The target was a Rieske (2Fe-2S) protein from Frankiaceae.

Target sequence: MRAETTGAGPGSGARAGAGTASGARRTGAVHRLGPVAEIPVGEARAYAVDGQQIAVFRLRGGGLRAVDAVCPHAGGPLADGQSDDAVVICPLHAHVFDLSTGESASGAEPLGCYPVGLAADGTLEVTV

Starting minibinder sequence: PPYLERFFSPEQREELREAFKELLREEIRPYGGNFSDEELDKIFYESGDYYIREYPDRFRHIIR

Co-folded model of the target and the binder:
């Protein structure tokens, strides 16, 4: 499954347009993941994005968080972990991660965190 | 969870569950985390076996 976008609008400075562009790379490309309605409030879903797995958490307070979906300790599936608006707990060994920063309260390596939002039609967009 | 079931009495397993839940509450509090008792029980049943095996020193007063 592919979650990719090739928007032609102004990038964050490194975006290439269609065709060729010397020195431009897709760093921070926007990927459309699917309707936010597929994620119940207070829950998360994992998405495959260009060979990475990204977990998107739909917060009770009305926001979104996107982090690595694979726990760096032993590969636990973070989208299946218990979470609130502040943390997620890996279901394998209970490592705790701050959803805003990716830092581990329990000493694991930190998670990558990714900008995430909604398009006007309610589709999730993540920048990887 | 085979480690806890294999090596501890029902009474010790109950003590370990409550101790695990309290340690987890303390660990998440600085980050603003807060789970219901039911959510903590679920985390214990998913992860407690491996957690206690990994950090047995936190539970020495129960595991002998």
């Amino acid at each position: 499954m592919r979650a990719e976008t090739t928007g032609a609008g102004p990038g964050s400075g490194a975006r290439a347009g269609a065709g060729t562009a010397s020195g431009a790379r897709r760093t921070g490309a926007v990927h459309r993941l699917g309707p936010v309605a597929e994620i119940p409030v207070g829950e998360a879903r994992a998405y495959a994005v260009d060979g990475q797995q990204i977990a998107v958490f739909r917060l009770r307070g009305g926001g979104l968080r996107a982090v690595d979906a694979v726990c760096p300790h032993a590969g636990g599936p973070l989208a299946d972990g218990q979470s609130d608006d502040a943390v997620v707990i890996c279901p394998l060994h209970a490592h705790v991660f701050d959803l805003s920063t990716g830092e581990s309260a329990s000493g694991a390596e930190p998670l990558g965190c990714y900008p995430v939002g909604l398009a006007a039609d309610g589709t999730l967009e993540v920048t990887v | 969870p085979p480690y806890l079931e294999r090596f501890f009495s029902p009474e010790q397993r109950e003590e370990l569950r409550e101790a695990f839940k309290e340690l987890l509450r303390e660990e998440i509090r600085p980050y603003g985390g807060n789970f219901s008792d039911e959510e903590l029980d679920k985390i214990f049943y998913e992860s407690g076996d491996y957690y206690i095996r990994e950090y047995p020193d936190r539970f020495r007063h129960i595991i002998r």

All structures and effects on binding were predicted computationally rather than measured.

## Step 1: p.Ile43Val

The substitution p.Ile43Val was predicted to come out ahead of the starting design and became the current lead. In binder helix 3, valine kept isoleucine's contacts with target Gln82 and Ile89, while binder Leu24 also came to rest against Ile89. The shorter side chain may have let the helices settle closer to this hydrophobic patch.

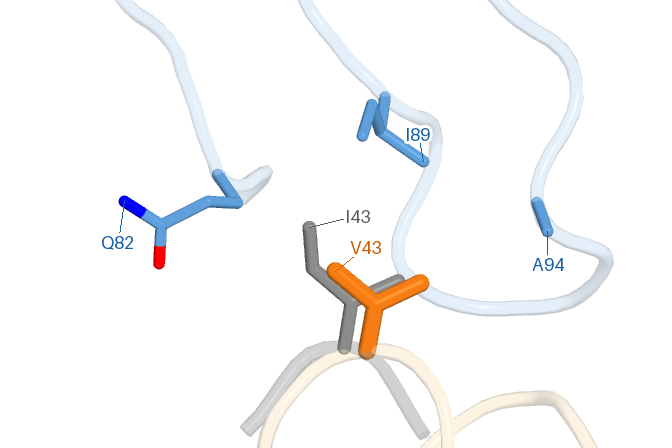
Binder p.Ile43Val, with the old side chain in gray, the new one in orange, and target Gln82, Ile89 and Ala94 in blue. Only one of the repeated predictions is pictured each time, with dashes for its possible hydrogen bonds; a bond that most other predictions lack is treated as absent in the text.

## Step 2: p.Leu24Asn

After p.Leu24Asn, the binder showed a loss in predicted affinity relative to the current lead. Leucine in helix 2 had packed against target Ile89, which asparagine only grazed. A polar amide probably suited this nonpolar surface poorly, and leucine was retained.

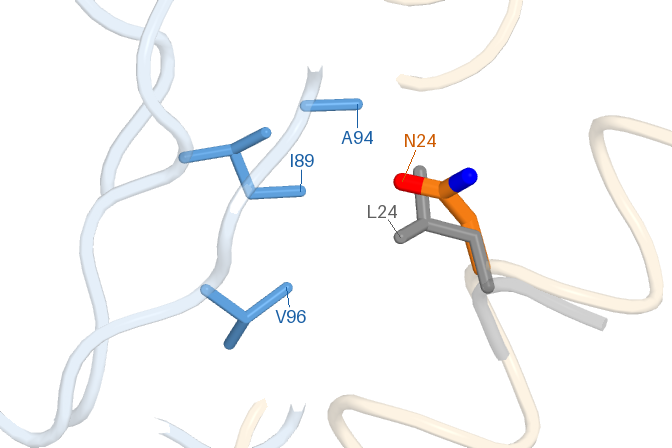
Binder p.Leu24Asn beside target Ile89, Ala94 and Val96.

## Step 3: p.Asn34Arg, p.Val43Leu and p.Ser47Phe

According to the model, combining p.Asn34Arg, p.Val43Leu and p.Ser47Phe likely diminished binding, and none was kept. Binder Arg34 preserved a backbone hydrogen bond to target Asp84, and Leu43 still met target Gln82 and Ile89. Phenylalanine at position 47 exchanged serine's hydrogen bond to the target Pro91 backbone for packing against Pro91 and neighbouring Leu92. Added bulk on helix 3 may have been unfavorable, but no single substitution could be blamed.

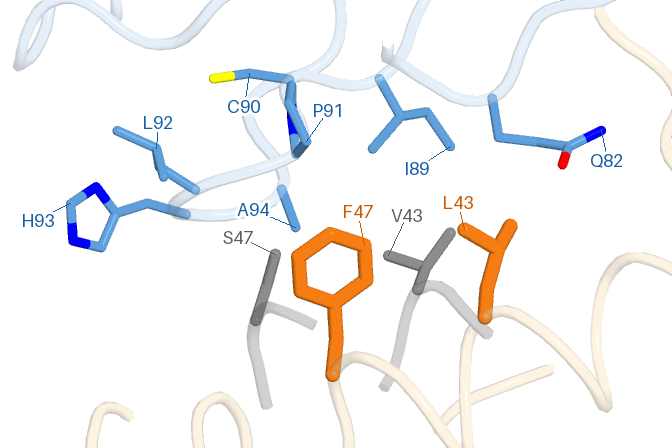
Binder p.Ser47Phe and p.Val43Leu with target Gln82 and Ile89 through Ala94.

## Step 4: p.Ser47Ala

The p.Ser47Ala mutant was expected to bind more avidly than the current lead and replaced it. Alanine gave up the hydrogen bond to target Pro91 but stayed against His93 and Ala94, while binder Glu27 reached target Ala105 and Ser106. The serine hydroxyl may not have repaid the cost of shedding its water.

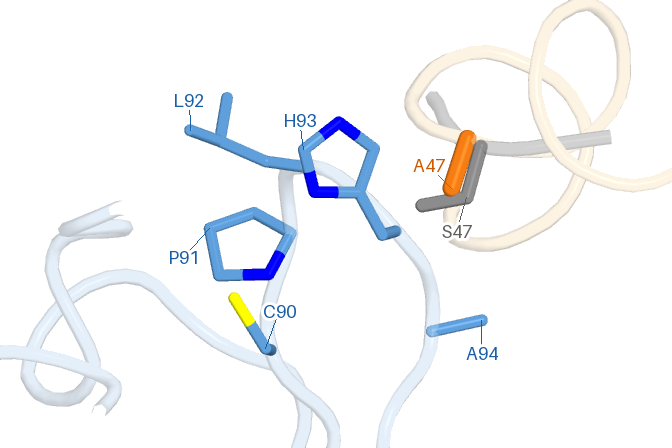
Binder p.Ser47Ala against target Cys90 through Ala94.

## Step 5: p.Phe20Tyr, p.Gly32Pro and p.Phe35His

Together, p.Phe20Tyr, p.Gly32Pro and p.Phe35His made predicted binding far weaker and were discarded. The variant could not be placed reliably on the target. Previously, binder Phe20 had touched target Ala94, loop residue Gly32 had skimmed target Asp84 and Ala86, and binder Phe35 had covered target Gln82 through Asp84, Val87 and Ile89. More polar rings or a stiffer loop could each have been responsible.

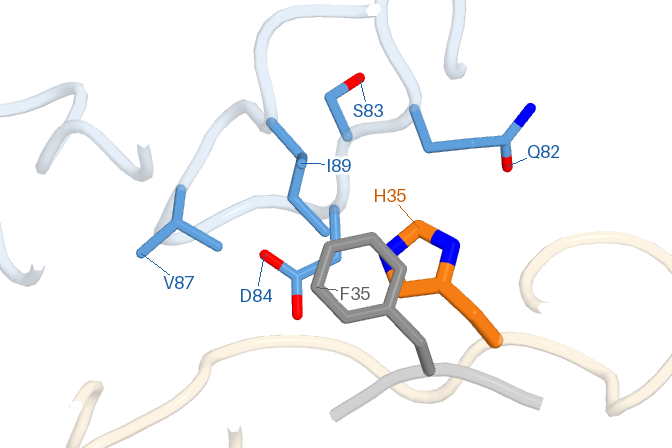
Binder p.Phe35His, laid onto the earlier pose, near target Gln82 through Asp84, Val87 and Ile89.

## Step 6: p.Ile63Leu

In the predictions, p.Ile63Leu came out about level with the current lead and was not adopted. Neither side chain made lasting contact with the target from the binder's C-terminal loop, consistent with a conservative exchange outside the interface.

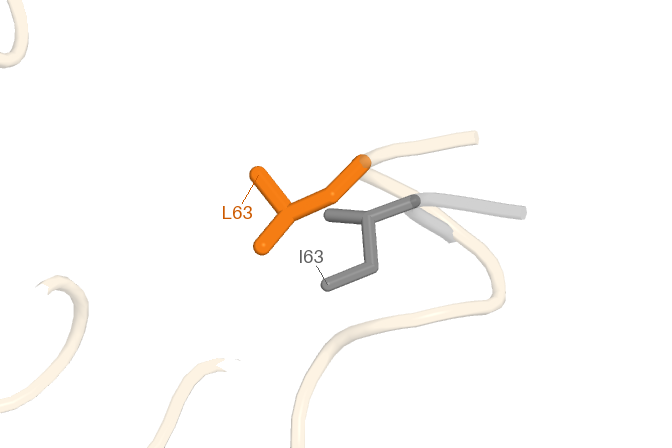
Binder p.Ile63Leu, with no target residue close enough to draw.

## Step 7: p.Gly33Tyr

After p.Gly33Tyr, the binder showed a large loss in computed affinity, so glycine stayed. This loop residue had lightly touched target Asp84, Ala86 and Val87, whereas the variant had no dependable bound arrangement. The ring may have lacked room, or the loop may have needed backbone angles that only glycine adopts easily.

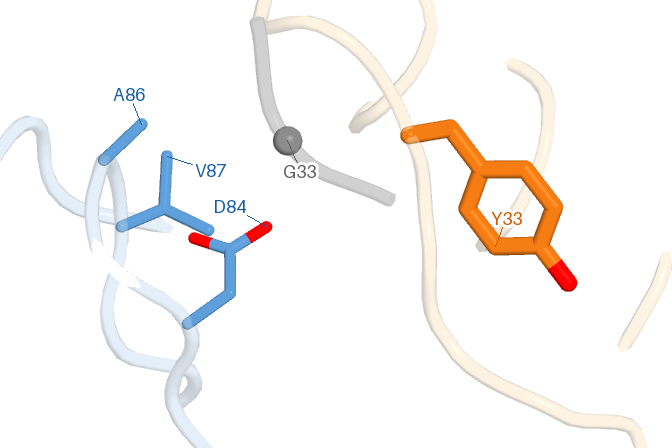
Binder p.Gly33Tyr near target Asp84, Ala86 and Val87.

## Step 8: p.Phe20Leu

The model indicated that p.Phe20Leu likely diminished binding, and it was set aside. Phenylalanine had extended from helix 2 to target Ala94, while leucine held no persistent contact, probably because its reach was shorter.

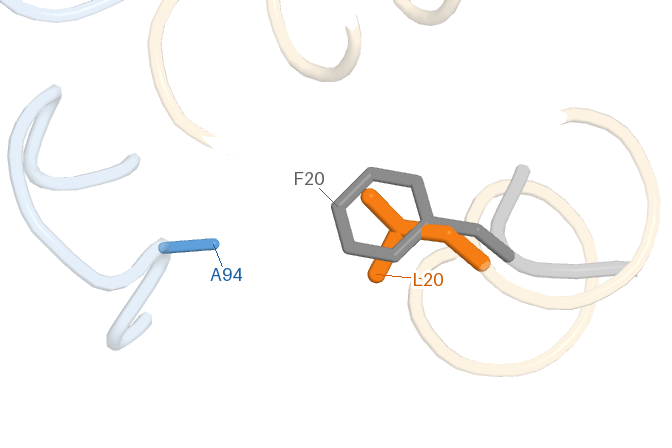
Binder p.Phe20Leu with target Ala94.

## Step 9: p.Leu24Phe, p.Glu27Val and p.Glu46Tyr

The mutant carrying p.Leu24Phe, p.Glu27Val and p.Glu46Tyr was expected to bind more avidly than the current lead, and all three were carried forward. Binder Phe24 lay against target Ile89, Ala94 and Val96, a surface that leucine by then only brushed. Binder Val27 kept glutamate's contact with target Ala105 but not Ser106. Where binder Glu46 had met only target Pro91, tyrosine added Leu92, Ala94 and a hydrogen bond to the Cys90 backbone. This step alone could not apportion the gain.

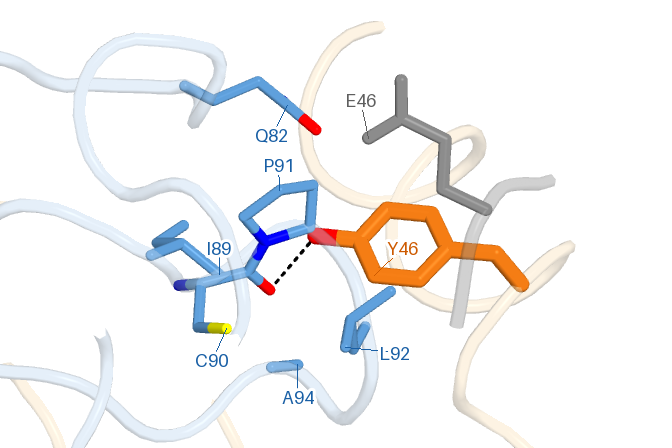
Binder p.Glu46Tyr among target residues including Cys90, Pro91, Leu92 and Ala94.

## Step 10: p.Gly33Tyr

Introduced into the new lead, p.Gly33Tyr made modelled binding far weaker and was rejected. Glycine's glancing approach to target Asp84, Ala86 and Val87 again gave way to an uncertain placement, suggesting a constraint in the loop that the altered helices did not relieve.

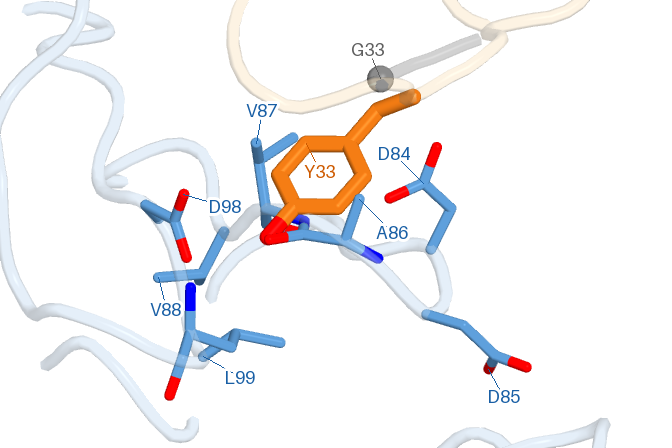
Binder p.Gly33Tyr, laid onto the earlier pose, with target Asp84 through Val88, Asp98 and Leu99.

## Step 11: p.Tyr31His, p.Val43Leu and p.Tyr46Glu

The combination of p.Tyr31His, p.Val43Leu and p.Tyr46Glu was predicted to fall far behind the current lead, which stood. In helix 2, histidine at position 31 hydrogen-bonded to target Asp98 instead of Glu103. Binder Leu43 added contacts with target Gln82 and Ala94, while binder Glu46 lost the bond to target Cys90 and most of tyrosine's packing. The individual effects could not be separated here.

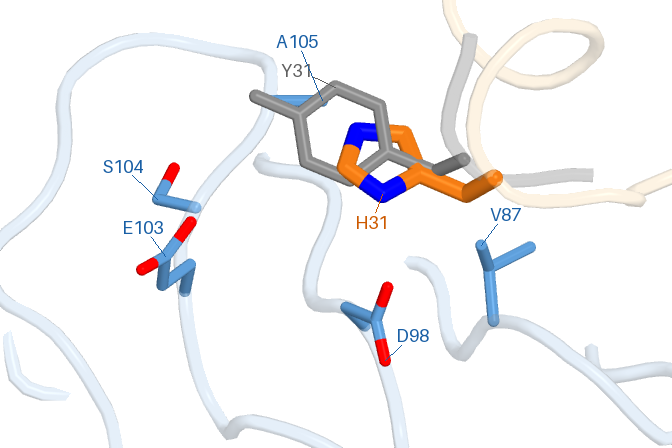
Binder p.Tyr31His with target Val87, Asp98 and Glu103 through Ala105.

## Step 12: p.Tyr31Phe

After p.Tyr31Phe, predicted affinity was roughly at parity with the current lead, and tyrosine remained. Phenylalanine lost the hydrogen bond to target Glu103 but still rested on Asp98 and Ala105, implying that the hydroxyl contributed little.

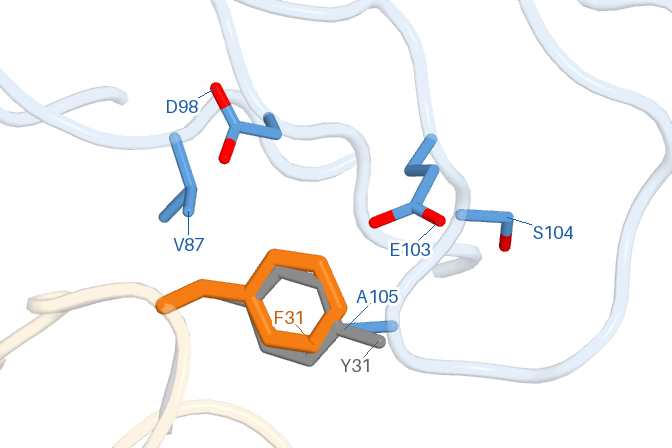
Binder p.Tyr31Phe beside target Val87, Asp98 and Glu103 through Ala105.

## Step 13: p.Phe24Leu

By the model's account, p.Phe24Leu likely diminished binding, so phenylalanine was kept. Leucine scarcely reached target Ile89, Ala94 and Val96, which the ring had covered. This reversal isolated one part of step 9 and, with the asparagine result, suggested a preference for a large hydrophobic side chain.

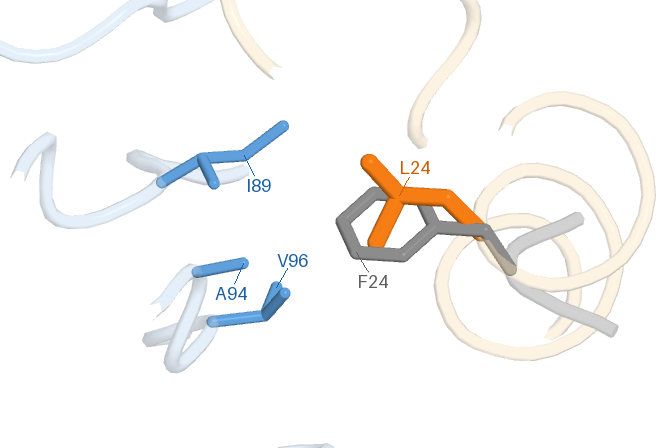
Binder p.Phe24Leu facing target Ile89, Ala94 and Val96.

## Step 14: p.Tyr51Val

The p.Tyr51Val mutant was expected to bind less avidly than the current lead and was dropped. From helix 3, tyrosine had packed against target Ala94 and hydrogen-bonded to its backbone. Valine made only marginal contact with target His93 and Ala94, plausibly because it lacked both the length and the hydroxyl.

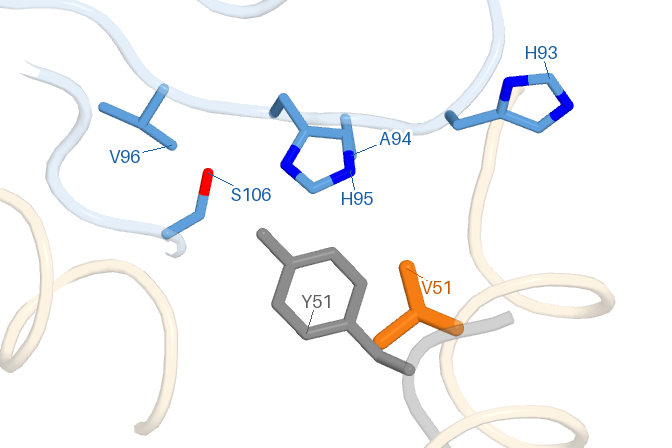
Binder p.Tyr51Val near target His93 through Val96 and Ser106.

## Step 15: p.Phe24Leu, p.Tyr31Asn and p.Ala47Leu

Jointly, p.Phe24Leu, p.Tyr31Asn and p.Ala47Leu made computed binding far weaker, and none was retained. No trustworthy complex emerged. Leucine at position 24 had already been unfavorable alone; removing the ring over target Asp98 and Ala105, or crowding target His93 and Ala94, may have compounded the loss.

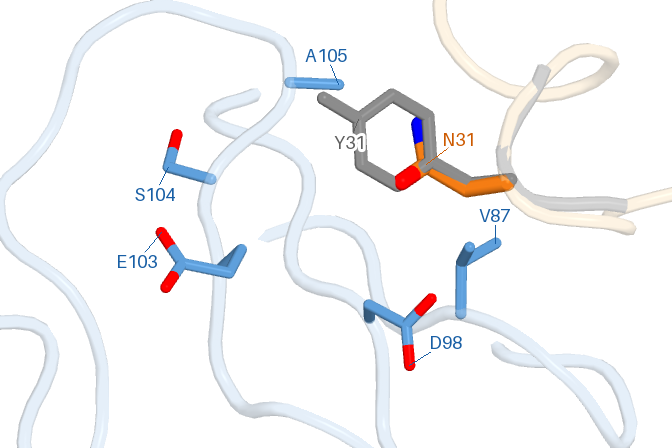
Binder p.Tyr31Asn with target Val87, Asp98 and Glu103 through Ala105.

## Step 16: p.Phe35Pro

The prediction put p.Phe35Pro far behind the current lead, which was unchanged. Phenylalanine had spanned target Gln82 through Asp84, Val87 and Ile89, whereas the variant found no convincing position. Proline removed that broad surface and may also have distorted the binder's loop.

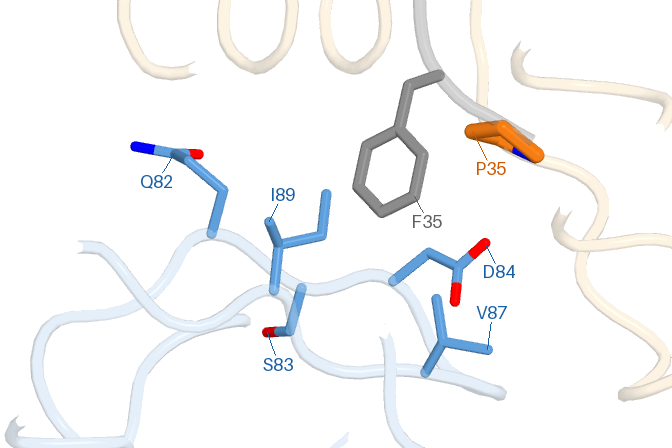
Binder p.Phe35Pro beside target Gln82 through Asp84, Val87 and Ile89.

## Step 17: p.Tyr46Glu

After p.Tyr46Glu, the binder showed a gain in predicted affinity and became the current lead. Glutamate kept contact with target Pro91 but gave up Leu92, Ala94 and the bond to Cys90, so local contacts did not explain the result. Binder Glu39 gained a salt bridge to target Arg60, although this had also appeared in less favorable variants. The reversal suggested that step 9 had advanced despite its tyrosine, and that step 11 had suffered from its other substitutions.

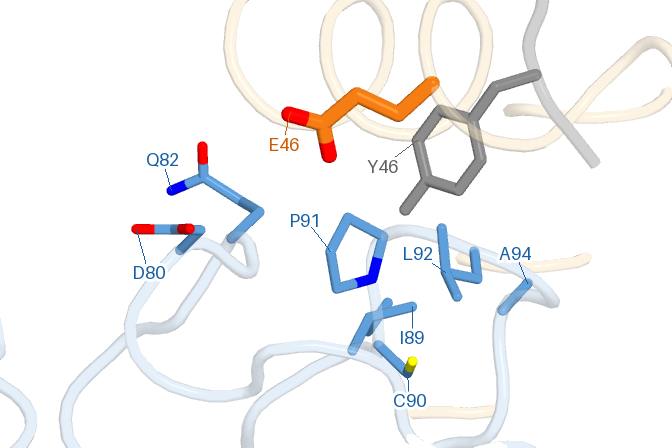
Binder p.Tyr46Glu among target residues including Cys90, Pro91, Leu92 and Ala94.

## The resulting design

The design from step 17 was the best overall and was predicted to bind far better than the start. It carried p.Leu24Phe, p.Glu27Val, p.Ile43Val and p.Ser47Ala, of which only p.Glu27Val was never examined alone.

Final sequence: PPYLERFFSPEQREELREAFKELFREVIRPYGGNFSDEELDKVFYEAGDYYIREYPDRFRHIIR

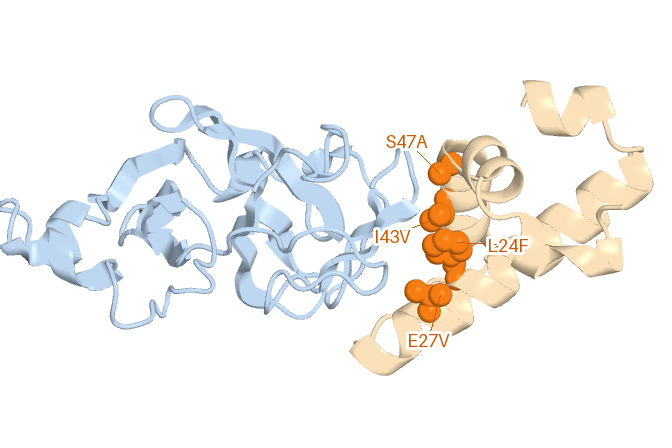
The final complex, with the target pale blue, the binder pale orange and side chains differing from the start as orange spheres.

The predictions favored hydrophobic cover over target Val87, Ile89, Ala94 and Val96, supplied by binder Phe24, Ile28, Phe35 and Val43. Along binder helix 3 they preferred compact residues, valine at 43 and alanine at 47, together with glutamate over tyrosine at 46 and tyrosine over valine at 51. Binder position 31 accepted either tyrosine or phenylalanine, and position 20 preferred phenylalanine to leucine when examined. Around this core, binder Asn34, Glu39 and Lys42 made polar contacts with target Asp84, Arg60 and Asp80, respectively, and binder Tyr50 lay against target His93.

The predictions disfavored a smaller or polar residue at binder position 24 and, most strongly, tyrosine at 33 or proline at 35 in the connecting loop. Leucine at 43 and bulky residues at 47 also appeared best avoided, although that evidence came only from combined substitutions.